Student: The site is a mostly helical patch on a nucleotidyltransferase domain-containing protein from Myxococcota, where charged side chains mingle with nonpolar ones. How can a helical minibinder cover the greasy parts without burying charges or polar groups unpaired?

The target is: MGTADASSTVGRDAVVVRLRGFFESWQPEFAAVYLFGSEARGEARPDSDVDIAVIRKERAQHPSERLHADLAGALERVIDRPVEVIDLEGAPVDLVHRILTDAILIHETDRSKRIAVETRRRAEYFDMKPILAAYRHLPSAE

The starting binder is: MSEAAVKLLALFKRFAKQAKSKEQREYAEKAYDDFKELAENPEEDGVSDEEIEEQMRETARDIRRFIR

Computed backbone of the complex, before any changes:
Amino acid sequence: MGTADASSTVGRDAVVVRLRGFFESWQPEFAAVYLFGSEARGEARPDSDVDIAVIRKERAQHPSERLHADLAGALERVIDRPVEVIDLEGAPVDLVHRILTDAILIHETDRSKRIAVETRRRAEYFDMKPILAAYRHLPSAE
Amino acid sequence: MSEAAVKLLALFKRFAKQAKSKEQREYAEKAYDDFKELAENPEEDGVSDEEIEEQMRETARDIRRFIR
């Protein structure tokens, strides 16, 4: 047991170290990679999935499912647990808001793109809040 | 970092103090932290000062609209 910060020495820290170690090898396809979900909150059980969000360096018209699946598989081999990968640029705006609330940055190769995406997705969330509240009061839905 | 960037960072700090909700305050604080790091090392991130400042202005307009 290391002498890590006593208030935060949990399995989460070990997972973060392993994930960051994987990304020490060159991964030019991703501007940013985040850990989120129960693992990032320190609430994961030993058999919980590990939730990963990514921002790709280049915005493809059709995101490659192979790239995300290859990353998930590689990370599963490193941490010996199921891994799910979500594209932060393509996810629903309310999910992105929840992800960014808890996210731990694991890897970054393009800081300006990471910041641009995060700020745009946050702005989209705040733009949607008044609409979502108004929609909730509508008597019928289409 | 440019004089414009310094003024915009100060604006983000002011927004955080004026925010009426935790979400608004956190958005302003995150903008301050992120843009400070970016503005301090623009060449290392491959962006021009002008690109950074435009992104900061856009974000400031969004936050001001949200905290009204």

Tutor: Each variant mutates the working design, the best binder so far. All structures and binding outcomes here are computational estimates, with nothing measured. The starting binder has no reliably modelled position on the target.

Student: What does Leu38Asp do in helix 2?

Tutor: It is predicted to weaken binding. A hydrophobic side chain becomes a charged one, but neither version docks convincingly, so contacts cannot explain the loss.

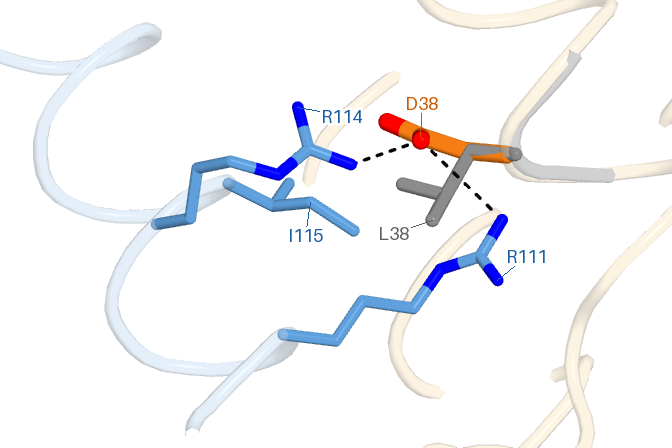
Leu38Asp near the target's Arg111, Arg114 and Ile115, with the old binder laid onto the new pose, the old side chain gray, the new one orange and target residues blue. Throughout, dashed lines are the polar contacts of just the one model drawn; the description keeps to bonds found in a majority of the models.

Student: And Asp62Tyr, in helix 3?

Tutor: Predicted affinity is about the same. The model now places the ring against the target's Ala123, but that brings no clear gain, so Asp62 stays.

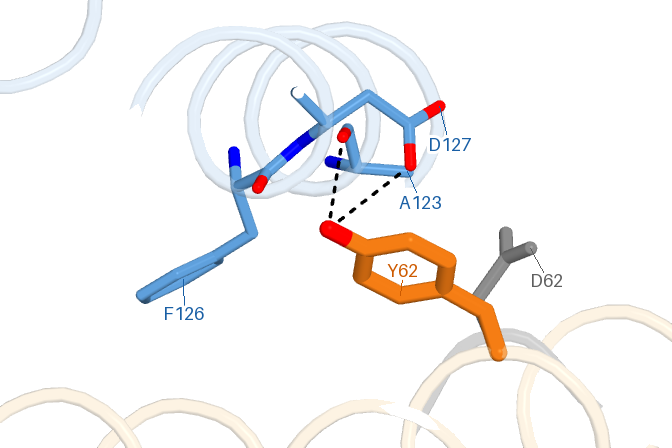
Asp62Tyr beside the target's Ala123, Phe126 and Asp127.

Student: What about Val47Tyr + Phe66Met?

Tutor: The modelled interaction gets weaker. A loop gains a ring and helix 3 loses one, and without a dependable pose neither change can be singled out.

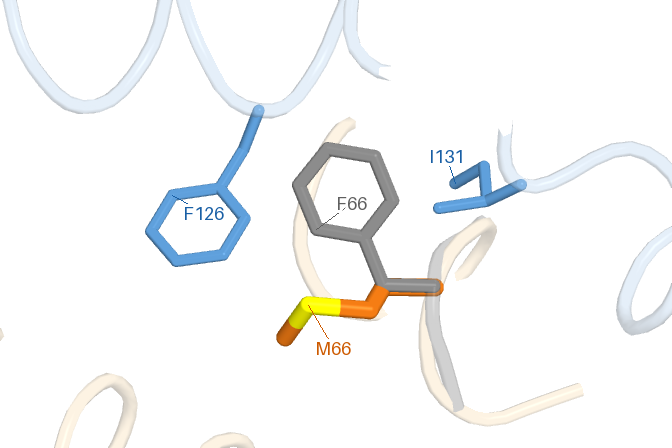
Phe66Met near the target's Phe126 and Ile131, with the old binder laid onto the new pose.

Student: How does Asp45Phe + Val47Leu fare?

Tutor: Predicted affinity falls. The loop becomes greasier, yet the binder's placement remains uncertain, leaving no contacts to interpret.

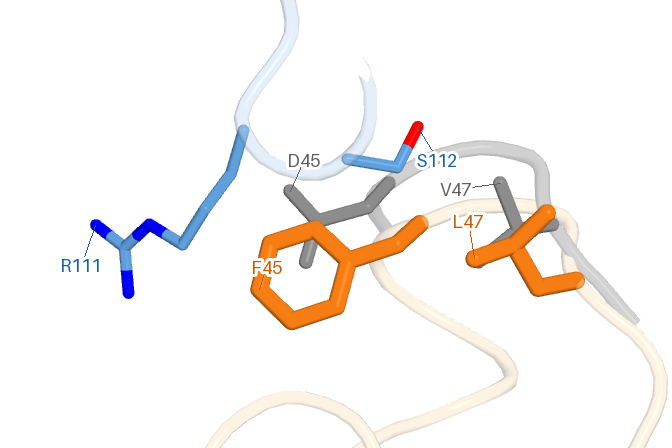
Asp45Phe + Val47Leu near the target's Arg111 and Ser112.

Student: What happens with Arg65Tyr?

Tutor: It is predicted to impair binding. Helix 3 trades a positive charge for a ring, though with docking still unresolved the cause is unclear.

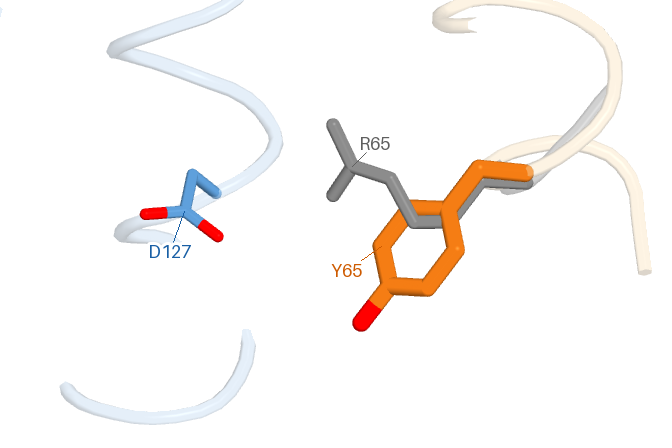
Arg65Tyr near the target's Asp127.

Student: And Gln55Phe, on the same helix?

Tutor: Predicted binding hardly changes. Replacing the amide with a ring yields no reliable pose, and the starting sequence remains the working design.

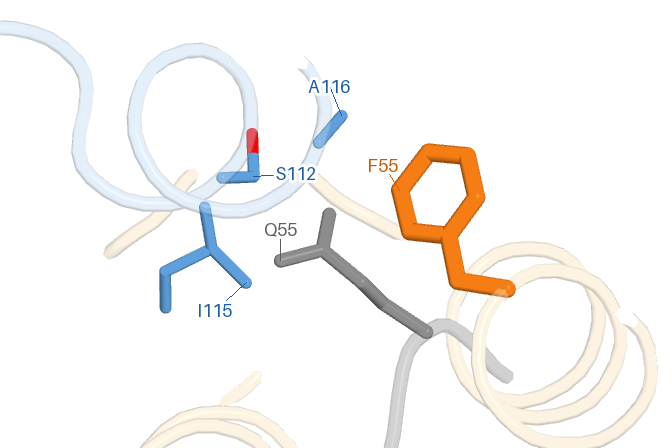
Gln55Phe near the target's Ser112, Ile115 and Ala116.

Student: What does Phe35His do?

Tutor: It is predicted to strengthen binding greatly. The previously unplaced binder now docks, with His35 on helix 2 resting against the target's Ile115 and Thr119. A smaller, polar ring plausibly suits a surface that offers both hydrocarbon and a hydroxyl. This becomes the working design.

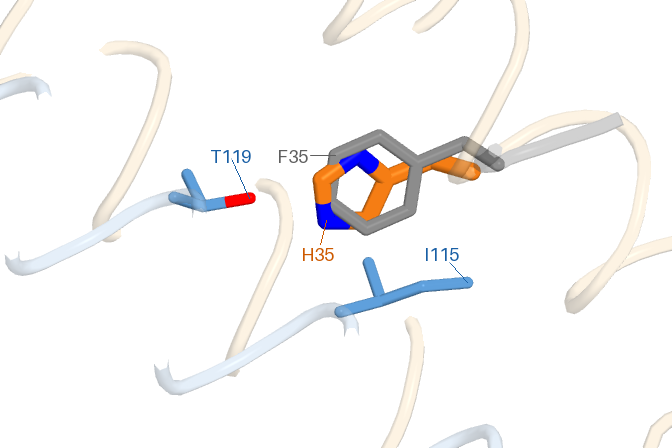
Phe35His beside the target's Ile115 and Thr119.

Student: How about His35Ile + Arg65Asn?

Tutor: Predicted affinity falls sharply, and the pose becomes unreliable. His35 no longer covers the target's Ile115 and Thr119, and a neutral asparagine cannot replace Arg65's salt bridge to the target's Asp127. Either loss could be responsible.

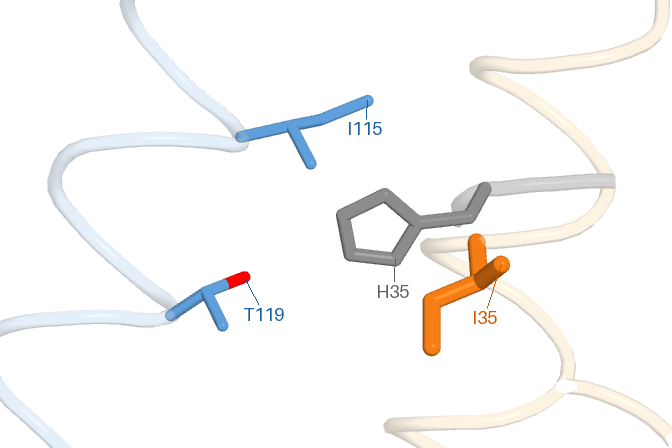
His35Ile near the target's Ile115 and Thr119, with the variant laid onto the earlier design's pose.

Student: What comes of Gln55Asn + Phe66Ala?

Tutor: The modelled interaction gets much weaker, with no trustworthy docking. In the working design, Gln55 lies against the target's Ala116, and Phe66 against its Ala123 and Phe126. Shortening both probably removes needed packing, but their shares cannot be separated.

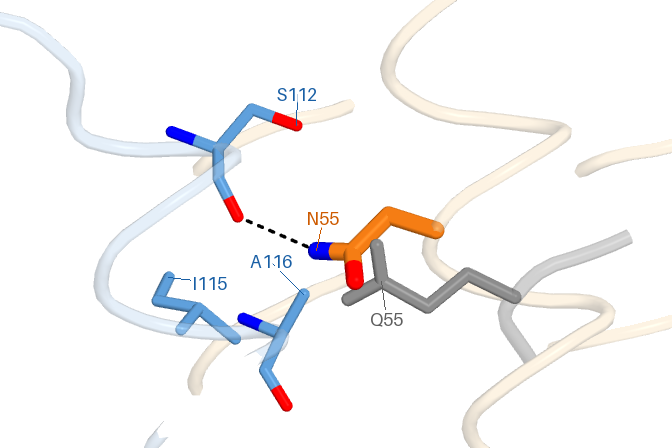
Gln55Asn near the target's Ser112, Ile115 and Ala116.

Student: And Lys30Arg, in helix 2?

Tutor: Predicted affinity is essentially unchanged. The pose moves, but either side chain leans on the target's Arg122, putting two positive charges close together. The swap presumably leaves that repulsion in place, and Lys30 stays.

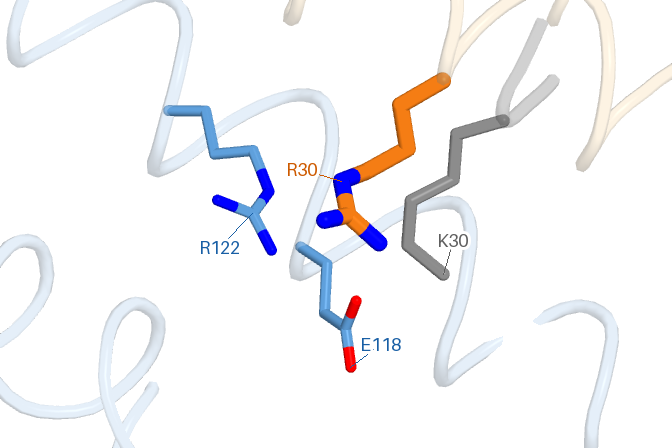
Lys30Arg beside the target's Glu118 and Arg122.

Student: What does Met56Leu do in helix 3?

Tutor: It is predicted to improve binding, and it is kept. Neither residue consistently touches the target, and the binder's Glu37 even loses its packing against the target's Arg111. The contacts do not explain the gain, though leucine might steady the binder's own fold.

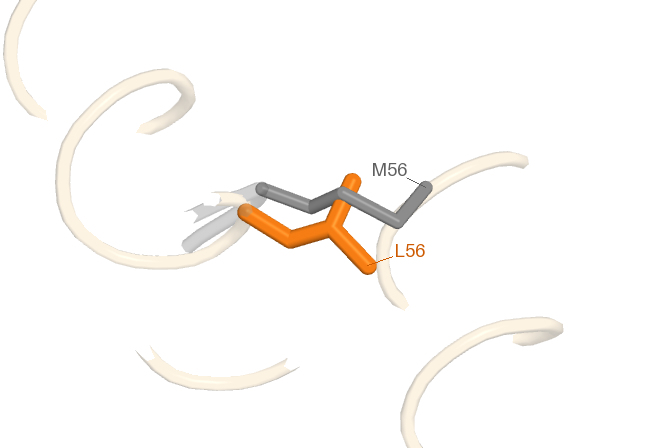
Met56Leu, with no target residue close enough to be drawn.

Student: How does Asp62Leu + Arg68Ala turn out?

Tutor: Predicted affinity rises, and both mutations carry forward. Leu62 meets the target's Ala123 as aspartate did, while position 68, at the tail, has no regular contact either way. The binder's Gln55 also gains a hydrogen bond to the target's Ser112. Leucine may suit alanine's methyl group, but it is not tested alone, and tyrosine there made little difference.

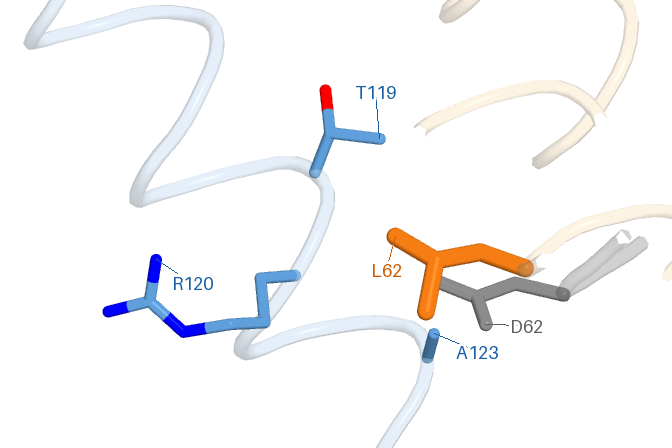
Asp62Leu beside the target's Thr119, Arg120 and Ala123.

Student: What about Tyr27Phe + Asp34Tyr, both in helix 2?

Tutor: Together they are predicted to impair binding severely, and the docking turns uncertain. Tyr27 lies across the target's Thr119, Arg122, Ala123 and Phe126 and hydrogen-bonds to the Thr119 backbone. Phenylalanine lacks the hydroxyl for that bond. Replacing Asp34 removes a like charge near the target's Glu118, but may crowd its packing partner, the target's Ile115. Either mutation could be the cause.

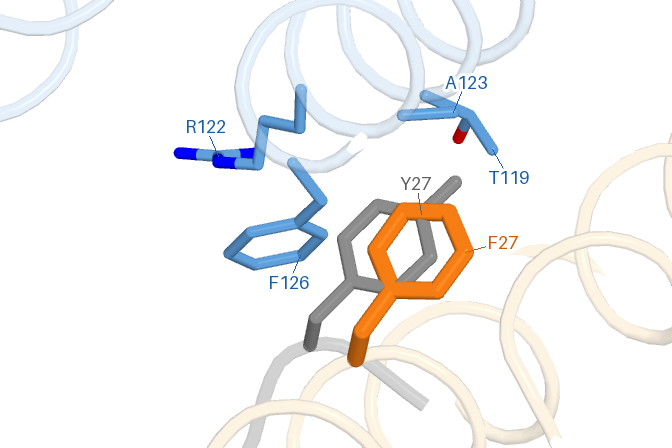
Tyr27Phe near the target's Thr119, Arg122, Ala123 and Phe126.

Student: And Glu23Ile + Gln24Ser, earlier in that helix?

Tutor: The modelled interaction gets weaker. Ile23 still touches the target's Phe126 but cannot keep glutamate's salt bridge to the target's Lys129. Ser24 loses glutamine's contact with that same ring, and the bridge from the binder's Glu37 to the target's Arg111 disappears too. Long polar side chains seem useful here, perhaps because their stems pack while their tips stay free for partners or water.

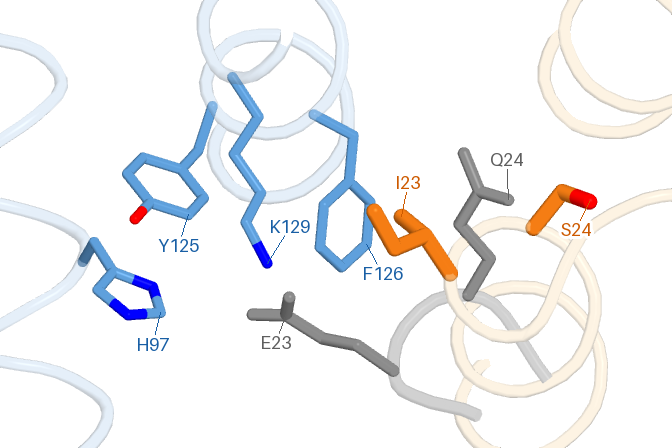
Glu23Ile + Gln24Ser beside the target's His97, Tyr125, Phe126 and Lys129.

Student: What happens with Lys7Glu + Gln55His?

Tutor: This pair is predicted to strengthen binding and enters the working design. Position 7, in helix 1, has no lasting target contact before or after. His55 gives up glutamine's hydrogen bonds to the target's Ser112, keeps its Ala116 contact, adds Val117 and hydrogen-bonds to Arg120.

The binder also repositions. Its Phe12 reaches the target's Thr119, while its His35 and Glu23 hydrogen-bond to the target's Thr119 and His97, respectively. Its Lys30 and Asp34 leave their like-charged target neighbours, Arg122 and Glu118. These changes could all help, and neither mutation can take sole credit.

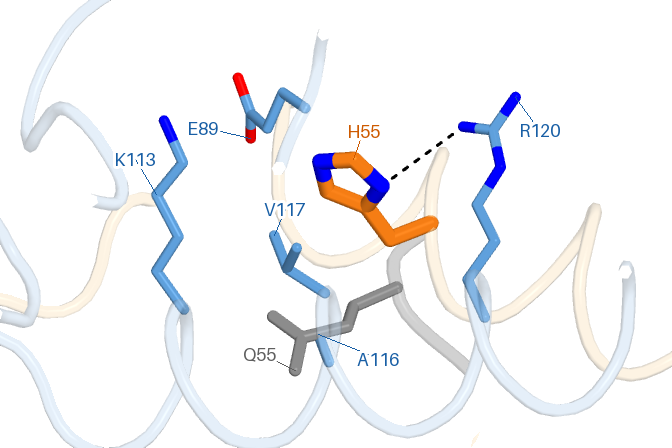
Gln55His near the target's Lys113, Ala116, Val117 and Arg120, with the old binder laid onto the new pose.

Student: And Tyr27Leu?

Tutor: Predicted affinity falls steeply. Leucine still touches the target's Arg122 and Ala123, but loses Phe126 and Thr119, including the backbone hydrogen bond. The pose shifts, and the binder's His35 loses its own bond to that threonine. The binder's Glu51 loses both a salt bridge to the target's Lys113 and a repulsion with its Glu89. This single mutation suggests that tyrosine's reach and hydroxyl help anchor the interface.

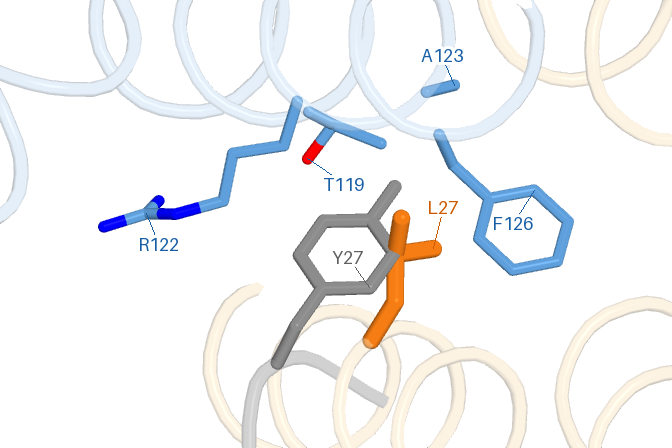
Tyr27Leu beside the target's Thr119, Arg122, Ala123 and Phe126.

Student: Which design comes out best overall?

Tutor: The one carrying Lys7Glu + Phe35His + Gln55His + Met56Leu + Asp62Leu + Arg68Ala. Its interface is confidently modelled, and its predicted binding is far stronger than at the start.

Its sequence is: MSEAAVELLALFKRFAKQAKSKEQREYAEKAYDDHKELAENPEEDGVSDEEIEEHLRETARLIRRFIA

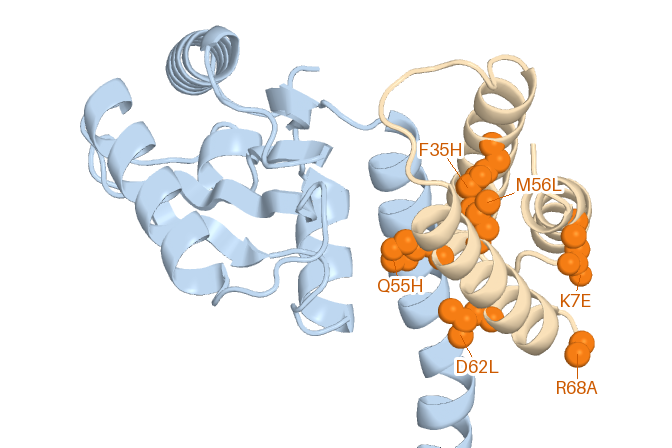
The whole final complex, with the target pale blue, the binder pale orange and side chains that differ from the start as orange spheres.

Student: So what does this target want from a binder?

Tutor: The predictions favor rings that both pack and hydrogen-bond. The clearest cases are the binder's Tyr27 and His35, which converge on the target's Thr119. His55, bonded to the target's Arg120, fits the theme, though its evidence comes from a paired change.

Around these, the models favor nonpolar cover. The binder's Phe15, Phe66 and the stems of Glu23 and Gln24 surround the target's Phe126, while the binder's Leu38 meets the target's Ile115 and its Leu62 the target's Ala123. Opposite charges complete the interface, with binder Glu37, Glu51 and Arg65 pairing with target Arg111, Lys113 and Asp127, respectively.

The predictions argue against purely hydrophobic replacements at binder positions 27 and 35. More tentatively, they discourage shortening the side chains around the target's Phe126 or removing the charges that form salt bridges.